# Editing a minibinder against antibiotic biosynthesis monooxygenase

The target is a bacterial antibiotic biosynthesis monooxygenase.

Target sequence: MNVKIEIMKKYGLLATVKAKPGKESDVASFLKDAVELAKKEEKTITWYSFQIDENSFGIFDTFENEDGREAHLNGAIAEKLMANADTLLVEKPEIKKIDILASKE

Starting binder sequence: NNNYTPEELAEIRRLQRLIKQTFRALTEATQANWDGIWERSKARGVDERVARAGQRAIEKALRTLRRLRRILRRLIRELRKYQ

Here is the predicted structure of the unmutated complex.
């Protein structure tokens, strides 16, 4: 078996969260501010935080390999989210590992 | 240069398998930590025995995460020797 270096965005994460009533602005601010932490993550290729509706938000990000994906899951953004989750969110975040089938730059 | 001996290829494959297994275990421990946080939060001020059980689950998950991160760092360091 050959060692392959992934040079494409083949790995993703999709996280969705629901803010508690009255915490929507706090979640939005957290996700807006988190981009500065994402910029410091050398292995995170792209990172988007977004709002779906009044209280639903998400993060979609991409990685070259599983190592980068795990580094993100154990990085500062995840740590801060976990530290504040029981105050900000109505339910556990839904986190899905994504195999990216195709992309266009 | 990526001309590896048969022994080196076997070790690379072994390390890659162990790293993948370790990532799966880290994901499970992260989920256990989050489950504990939710159980503690829902029970706090309502049922303190359940809240304490959630706290114990958090602590176990954090110990597991710390151990697995140490293992992962060592495995990645070893694989890096071939790159």
């Amino acid at each position: 078996m050959n060692v392959k270096i992934e040079i494409m965005k083949k790995y993703g994460l999709l996280a969705t969260v629901k803010a508690k009533p009255g915490k929507e602005s706090d979640v939005a601010s957290f996700l807006k501010d988190a981009v500065e932490l994402a910029k410091k993550e050398e292995k995170t290729i792209t990172w988007y935080s977004f709002q779906i509706d009044e209280n639903s938000f998400g993060i979609f990000d991409t990685f070259e390999n599983e190592d980068g994906r795990e580094a993100h899951l154990n990085g500062a953004i995840a740590e801060k989210l976990m530290a504040n989750a029981d105050t900000l969110l109505v339910e556990k975040p839904e986190i899905k590992k994504i195999d990216i089938l195709a992309s266009k730059e | 240069n990526n001309n590896y001996t048969p022994e080196e290829l076997a070790e690379i494959r072994r390390l890659q398998r162990l790293i993948k297994q370790t990532f799966r275990a880290l994901t499970e421990a992260t989920q256990a930590n989050w489950d504990g946080i939710w159980e503690r939060s829902k029970a706090r001020g309502v049922d303190e025995r359940v809240a304490r059980a959630g706290q114990r689950a958090i602590e176990k998950a954090l110990r597991t995460l710390r151990r697995l991160r140490r293992i992962l760092r060592r495995l990645i360091r070893e694989l890096r020797k071939y790159q």

Every structure and binding outcome here comes from computational prediction, not measurement.

## 1. p.Leu26Asn

If p.Leu26Asn is tested, it should come out behind the parent sequence, meaning the best design so far (here, the start). The edit makes a hydrophobic position in the binder's first helix polar. Neither version has a reliable placement on the target, so contacts cannot explain the loss.

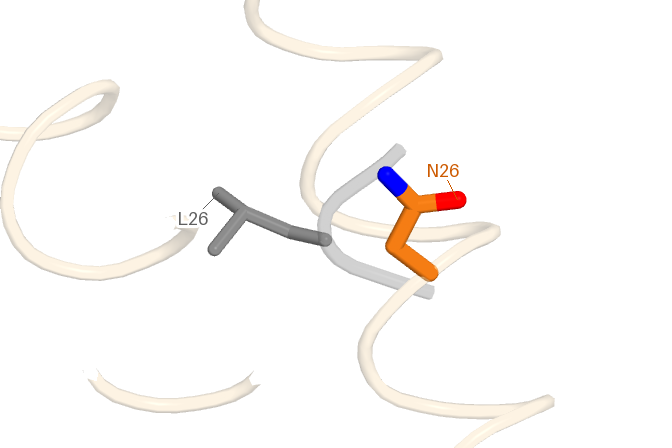
The p.Leu26Asn site, old binder overlaid on the new pose, with the old side chain gray, the new one orange and no target residue (otherwise blue) near enough to draw. Each close-up shows one of several predicted models, with close polar atoms joined by dashes; a bond that most other predictions lack is treated as absent in the text.

## 2. p.Arg13Glu and p.Leu26Lys

The predicted outcome of p.Arg13Glu with p.Leu26Lys is a loss of target engagement. Both edits change charges on the first helix, but the binding geometry remains uncertain and neither can be blamed individually.

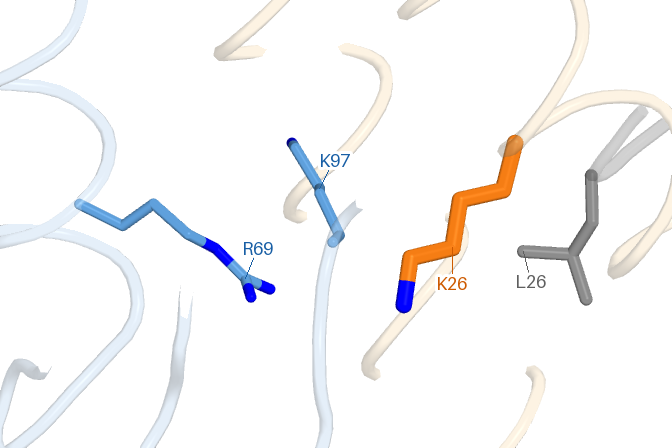
The p.Leu26Lys site with target Arg69 and Lys97, old binder overlaid on the new pose.

## 3. p.Ser41Ala and p.Gln83Met

After p.Ser41Ala and p.Gln83Met, the binder is expected to hold the target more loosely than the parent sequence does. Polar side chains become nonpolar in the first helix and at the chain's end, with no dependable contacts to interpret.

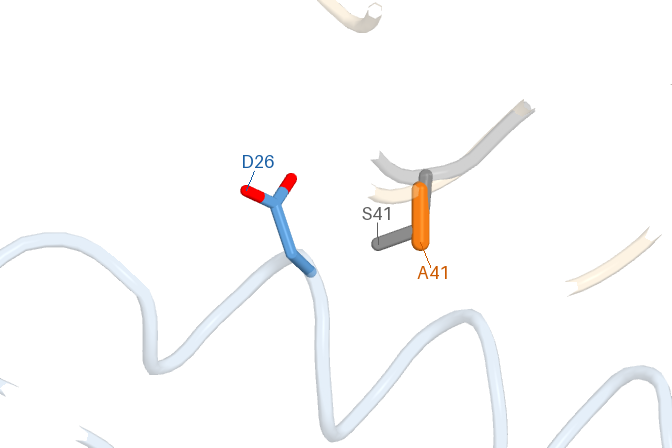
The p.Ser41Ala site with target Asp26, old binder overlaid on the new pose.

## 4. p.Leu72Val

The p.Leu72Val form is predicted to grip the target less tightly. Valine generally suits helices less well than leucine, which might matter here in the second helix, but neither design docks convincingly.

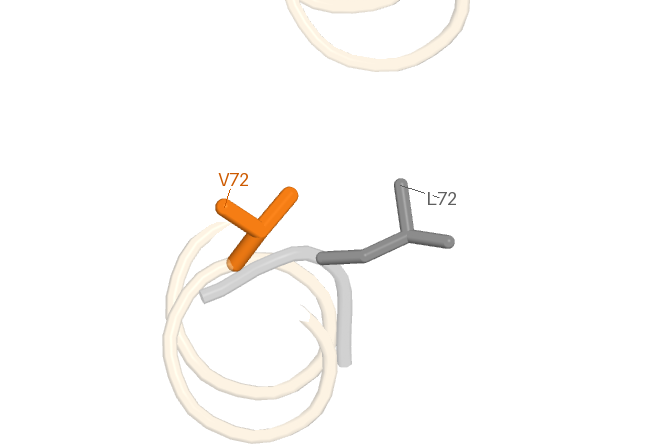
The p.Leu72Val site, old binder overlaid on the new pose, with no target residue in drawing range.

## 5. p.Arg44His and p.Leu72Asn

The computed effect of p.Arg44His with p.Leu72Asn is reduced binding. One edit sits in a loop and the other in the second helix. The pose is again too uncertain to offer a reason, and the start remains the parent sequence.

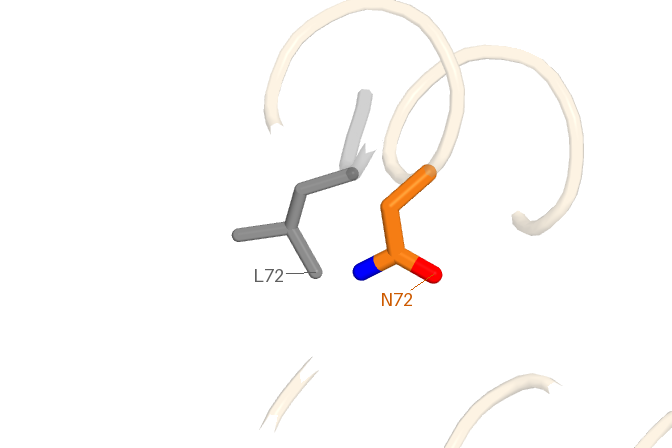
The p.Leu72Asn site, old binder overlaid on the new pose, with no target residue in drawing range.

## 6. p.Arg24Asp

For binding to the target, p.Arg24Asp is predicted to be beneficial. The binder now takes a well-defined pose, with Asp24 on its first helix forming a salt bridge to Lys97 on a target strand. The original arginine plausibly repels that lysine, so reversing the charge would turn repulsion into attraction. This edit is carried forward.

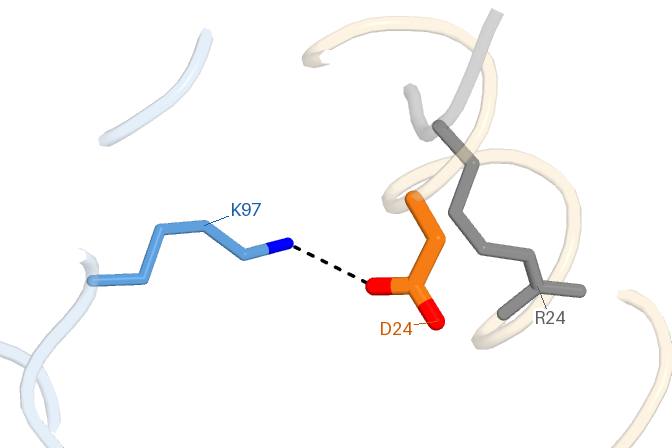
The p.Arg24Asp site with target Lys97.

## 7. p.Phe23Arg and p.Trp34Leu

If p.Phe23Arg and p.Trp34Leu are tested together, they should fall behind the new parent sequence. On the first helix, Phe23 lies against target Glu66, Asp67 and Glu70, whereas arginine keeps only Glu66, albeit with a salt bridge. Further along, Trp34 covers target Leu73, Met82 and Ile95, whereas leucine reaches only Met82.

The binder shifts, gaining contacts with target Glu70, Asn74 and Glu79 but losing others with Lys97 and Glu91, including the Asp24 salt bridge. Reduced aromatic packing is a plausible cause, though this design cannot separate the edits.

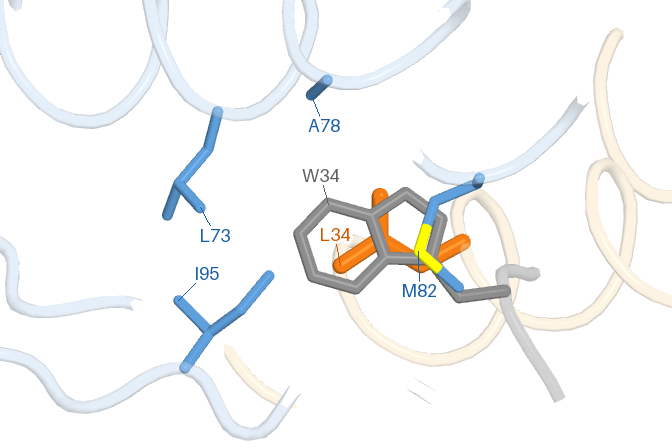
The p.Trp34Leu site with target Leu73, Ala78, Met82 and Ile95.

## 8. p.Leu26Val and p.Arg69Val

The modelled outcome of p.Leu26Val with p.Arg69Val is a large loss of engagement. In the parent sequence, Leu26 rests against target Glu70, while Arg69 on the second helix forms a salt bridge to that glutamate and a hydrogen bond to target Asn74. With both valines, no trustworthy pose remains. Removing support around Glu70 from both helices at once may be the reason.

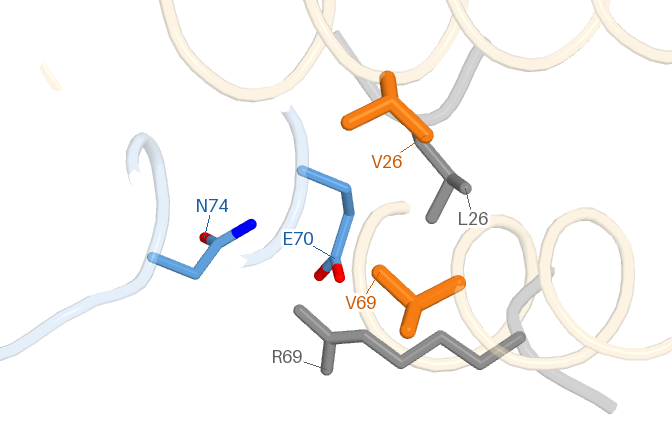
The p.Arg69Val and p.Leu26Val sites with target Glu70 and Asn74.

## 9. p.Phe23Arg

After p.Phe23Arg alone, the binder is predicted to hold on more loosely than the parent sequence does. Arginine touches target Glu66 but gives up Asp67 and Glu70. The pose moves, and binder Asp24, Thr30 and Ser41 lose their respective contacts with target Lys97, Asn74 and Asp86.

A positive charge looks attractive beside acidic residues, but their side chains also offer carbon surface, which a ring seems to use better. Since this edit is unfavorable alone, design 7 cannot tell us whether leucine is tolerated at binder position 34.

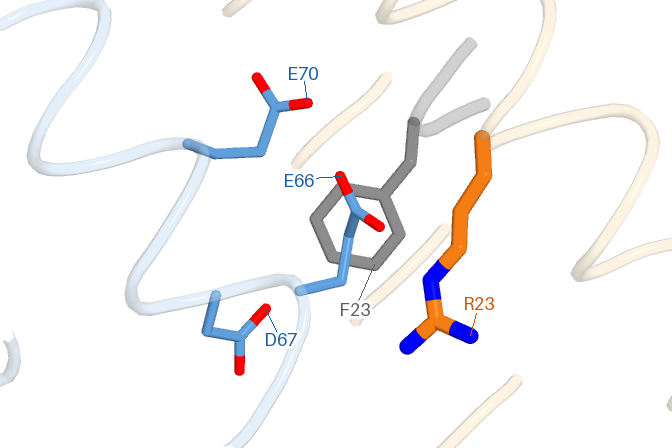
The p.Phe23Arg site with target Glu66, Asp67 and Glu70.

## 10. p.Asp35Asn

Judged against the parent sequence, the computed effect of p.Asp35Asn on binding is about neutral. This first-helix position trades a salt bridge with target Lys92 for a hydrogen bond to the same loop residue, suggesting that a polar partner is enough. The parent sequence keeps Asp35.

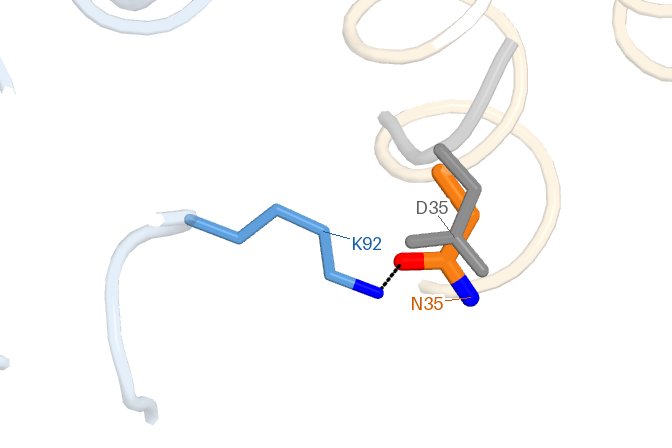
The p.Asp35Asn site with target Lys92.

## 11. p.Thr27Trp

For predicted binding, p.Thr27Trp is roughly neutral. Thr27, on the first helix, touches and hydrogen-bonds to target Lys97. Tryptophan loses that bond but spreads over target Leu13, Leu73, Ile95, Lys96 and Lys97.

Binder Phe23 also exchanges target Asp67 for target Arg69, Leu73 and Lys97, and binder Thr30 loses its hydrogen bond to Asn74. The added packing may simply offset the lost bonds. The edit is not kept.

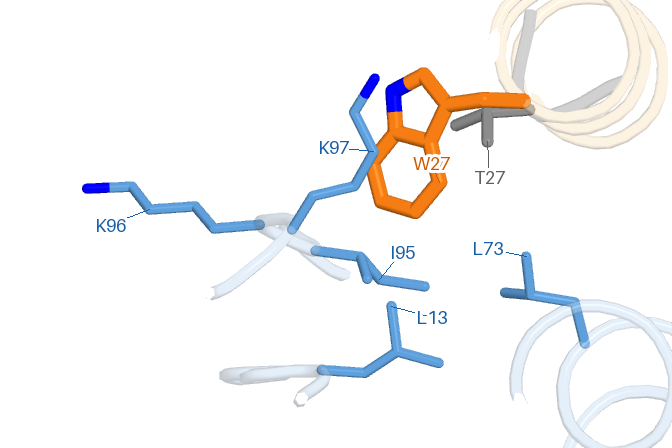
The p.Thr27Trp site with target Leu13, Leu73, Ile95, Lys96 and Lys97.

## 12. p.Arg69Asn

If p.Arg69Asn is tested, it should trail the parent sequence. The salt bridge to target Glu70 and the hydrogen bond to Asn74 disappear, asparagine finds no lasting partner, and the binder shifts. Arginine's reach and charge probably both matter. This fits design 8, although the share due to p.Leu26Val there remains unknown.

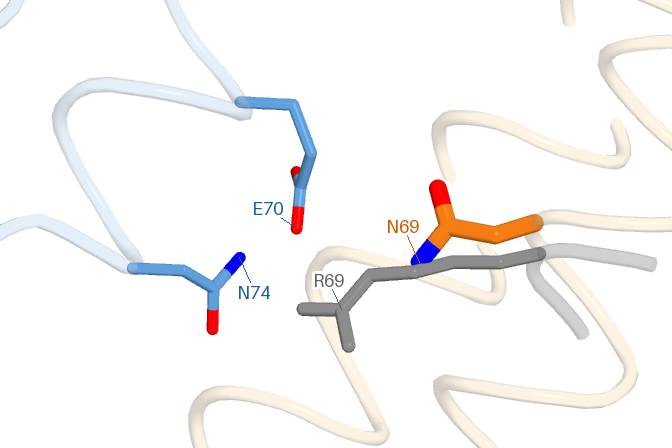
The p.Arg69Asn site with target Glu70 and Asn74.

## 13. p.Ile76Gln

The predicted outcome of p.Ile76Gln is improved engagement. Ile76, on the second helix, makes no consistent contact with the target, whereas glutamine hydrogen-bonds to target Asp67. Its flexible side chain ends in an amide that can donate to a carboxylate, which likely gives this helix another foothold. The edit joins p.Arg24Asp in the parent sequence.

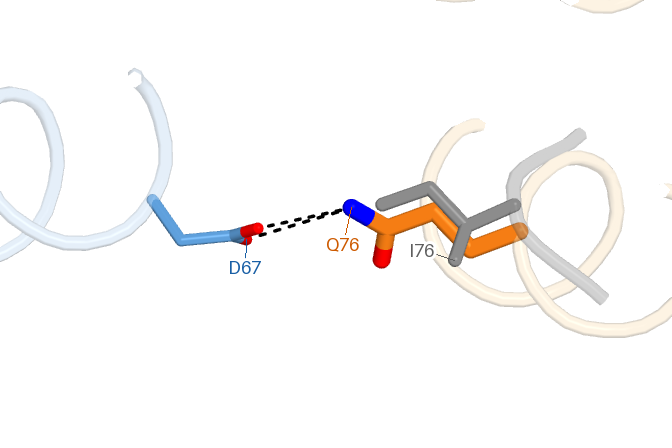
The p.Ile76Gln site with target Asp67.

## 14. p.Gln31Phe and p.Trp34Phe

After p.Gln31Phe and p.Trp34Phe, the binder is expected to hold the target more tightly than the parent sequence does. Gln31 only grazes target Ile95, while Phe31 sits against both Leu73 and Ile95. Phe34 retains tryptophan's contacts with target Leu73, Met82 and Ile95, and binder Thr30 now meets Leu73 too.

The rings, about a turn apart on the first helix, plausibly cover this hydrophobic patch better. Neither edit is tried alone, so the credit belongs to the pair, and both are carried forward.

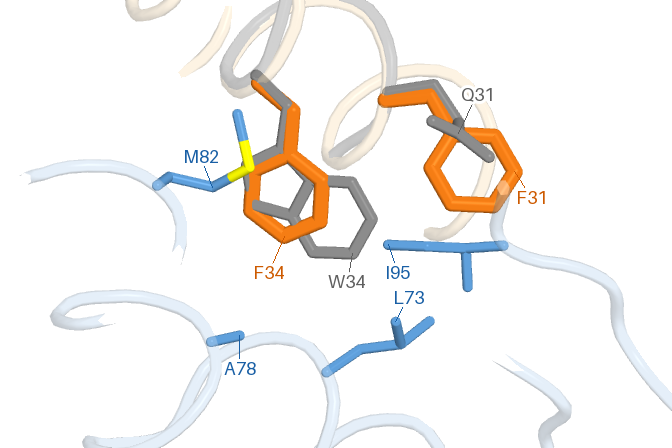
The p.Trp34Phe and p.Gln31Phe sites with target Leu73, Ala78, Met82 and Ile95.

## 15. p.Trp38Arg

The p.Trp38Arg form is predicted to grip the target far less tightly. Trp38, on the first helix, spans target Ala85 and Asp86 in a helix and Glu91 and Lys92 in a loop. With arginine, the binder can no longer be placed reliably. As at binder position 23, nearby acidic residues apparently do not compensate for losing a broad aromatic surface.

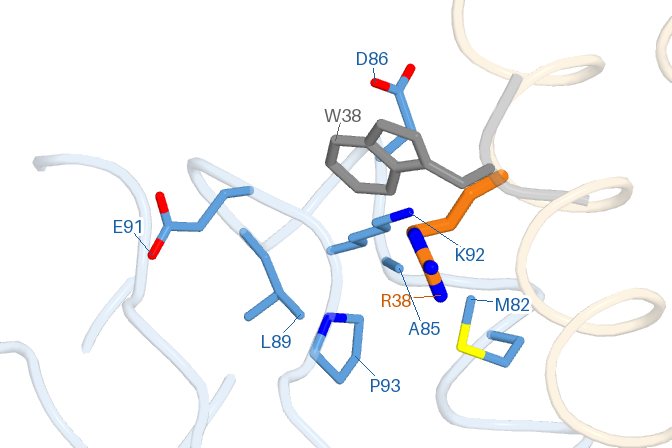
The p.Trp38Arg variant overlaid on the earlier pose, with target Met82, Ala85, Asp86, Leu89, Glu91, Lys92 and Pro93.

## 16. p.Phe23Asn

Against the parent sequence, the computed effect of p.Phe23Asn is a reduction in binding. Asparagine keeps contact with target Glu66 but loses Asp67 and Glu70. A long charged replacement and a short neutral one thus lose the same contacts, which points to the ring's shape as the useful feature. Phe23 stays.

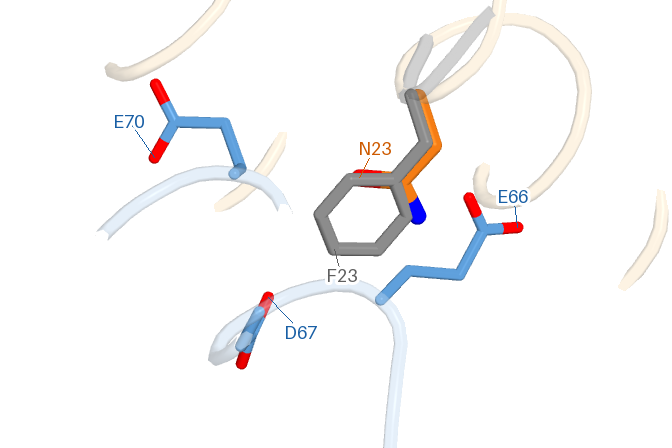
The p.Phe23Asn site with target Glu66, Asp67 and Glu70.

## What this target wants from a binder

The best design overall is design 14, carrying p.Arg24Asp, p.Gln31Phe, p.Trp34Phe and p.Ile76Gln. Its predicted binding is far better than the start's, and its interface is modelled with confidence.

Final binder sequence: NNNYTPEELAEIRRLQRLIKQTFDALTEATFANFDGIWERSKARGVDERVARAGQRAIEKALRTLRRLRRILRRLQRELRKYQ

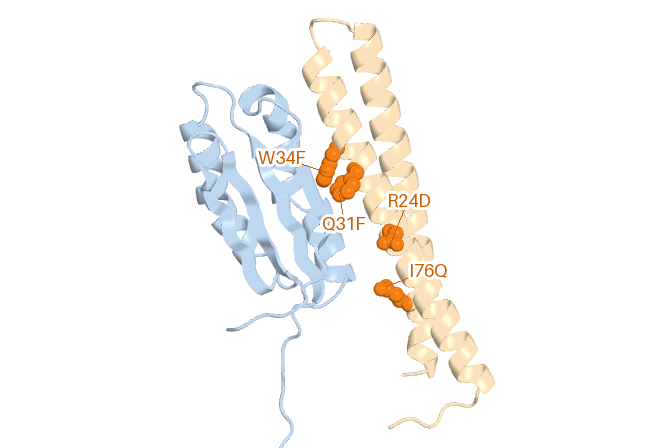
The whole final complex, with the target pale blue, the binder pale orange and side chains that differ from the start as orange spheres.

The predictions favor an aromatic stripe along the binder's first helix: Phe23 against target Glu66, Asp67 and Glu70, Phe31 and Phe34 over the hydrophobic patch of Leu73, Met82 and Ile95, and Trp38 where the target's helix meets a loop. Binder Leu26, Thr30, Ile37, Ser41 and Lys42 fill out this face, though their individual contributions in this pose are untested.

Around that stripe, they favor matched polar partners. Binder position 24 does better with an acid facing target Lys97, even with target Glu66 nearby. On the second helix, the long, positive Arg69 reaches target Glu70 and Asn74, and Gln76 offers a hydrogen bond to target Asp67. There is some freedom at binder position 35 (aspartate or asparagine) and position 27 (threonine or tryptophan).

For the binder, the predictions argue against arginine at 24, shortening Arg69, and exchanging the rings at 23 or 38 for the polar or charged side chains tried here, however acidic the neighboring target surface looks.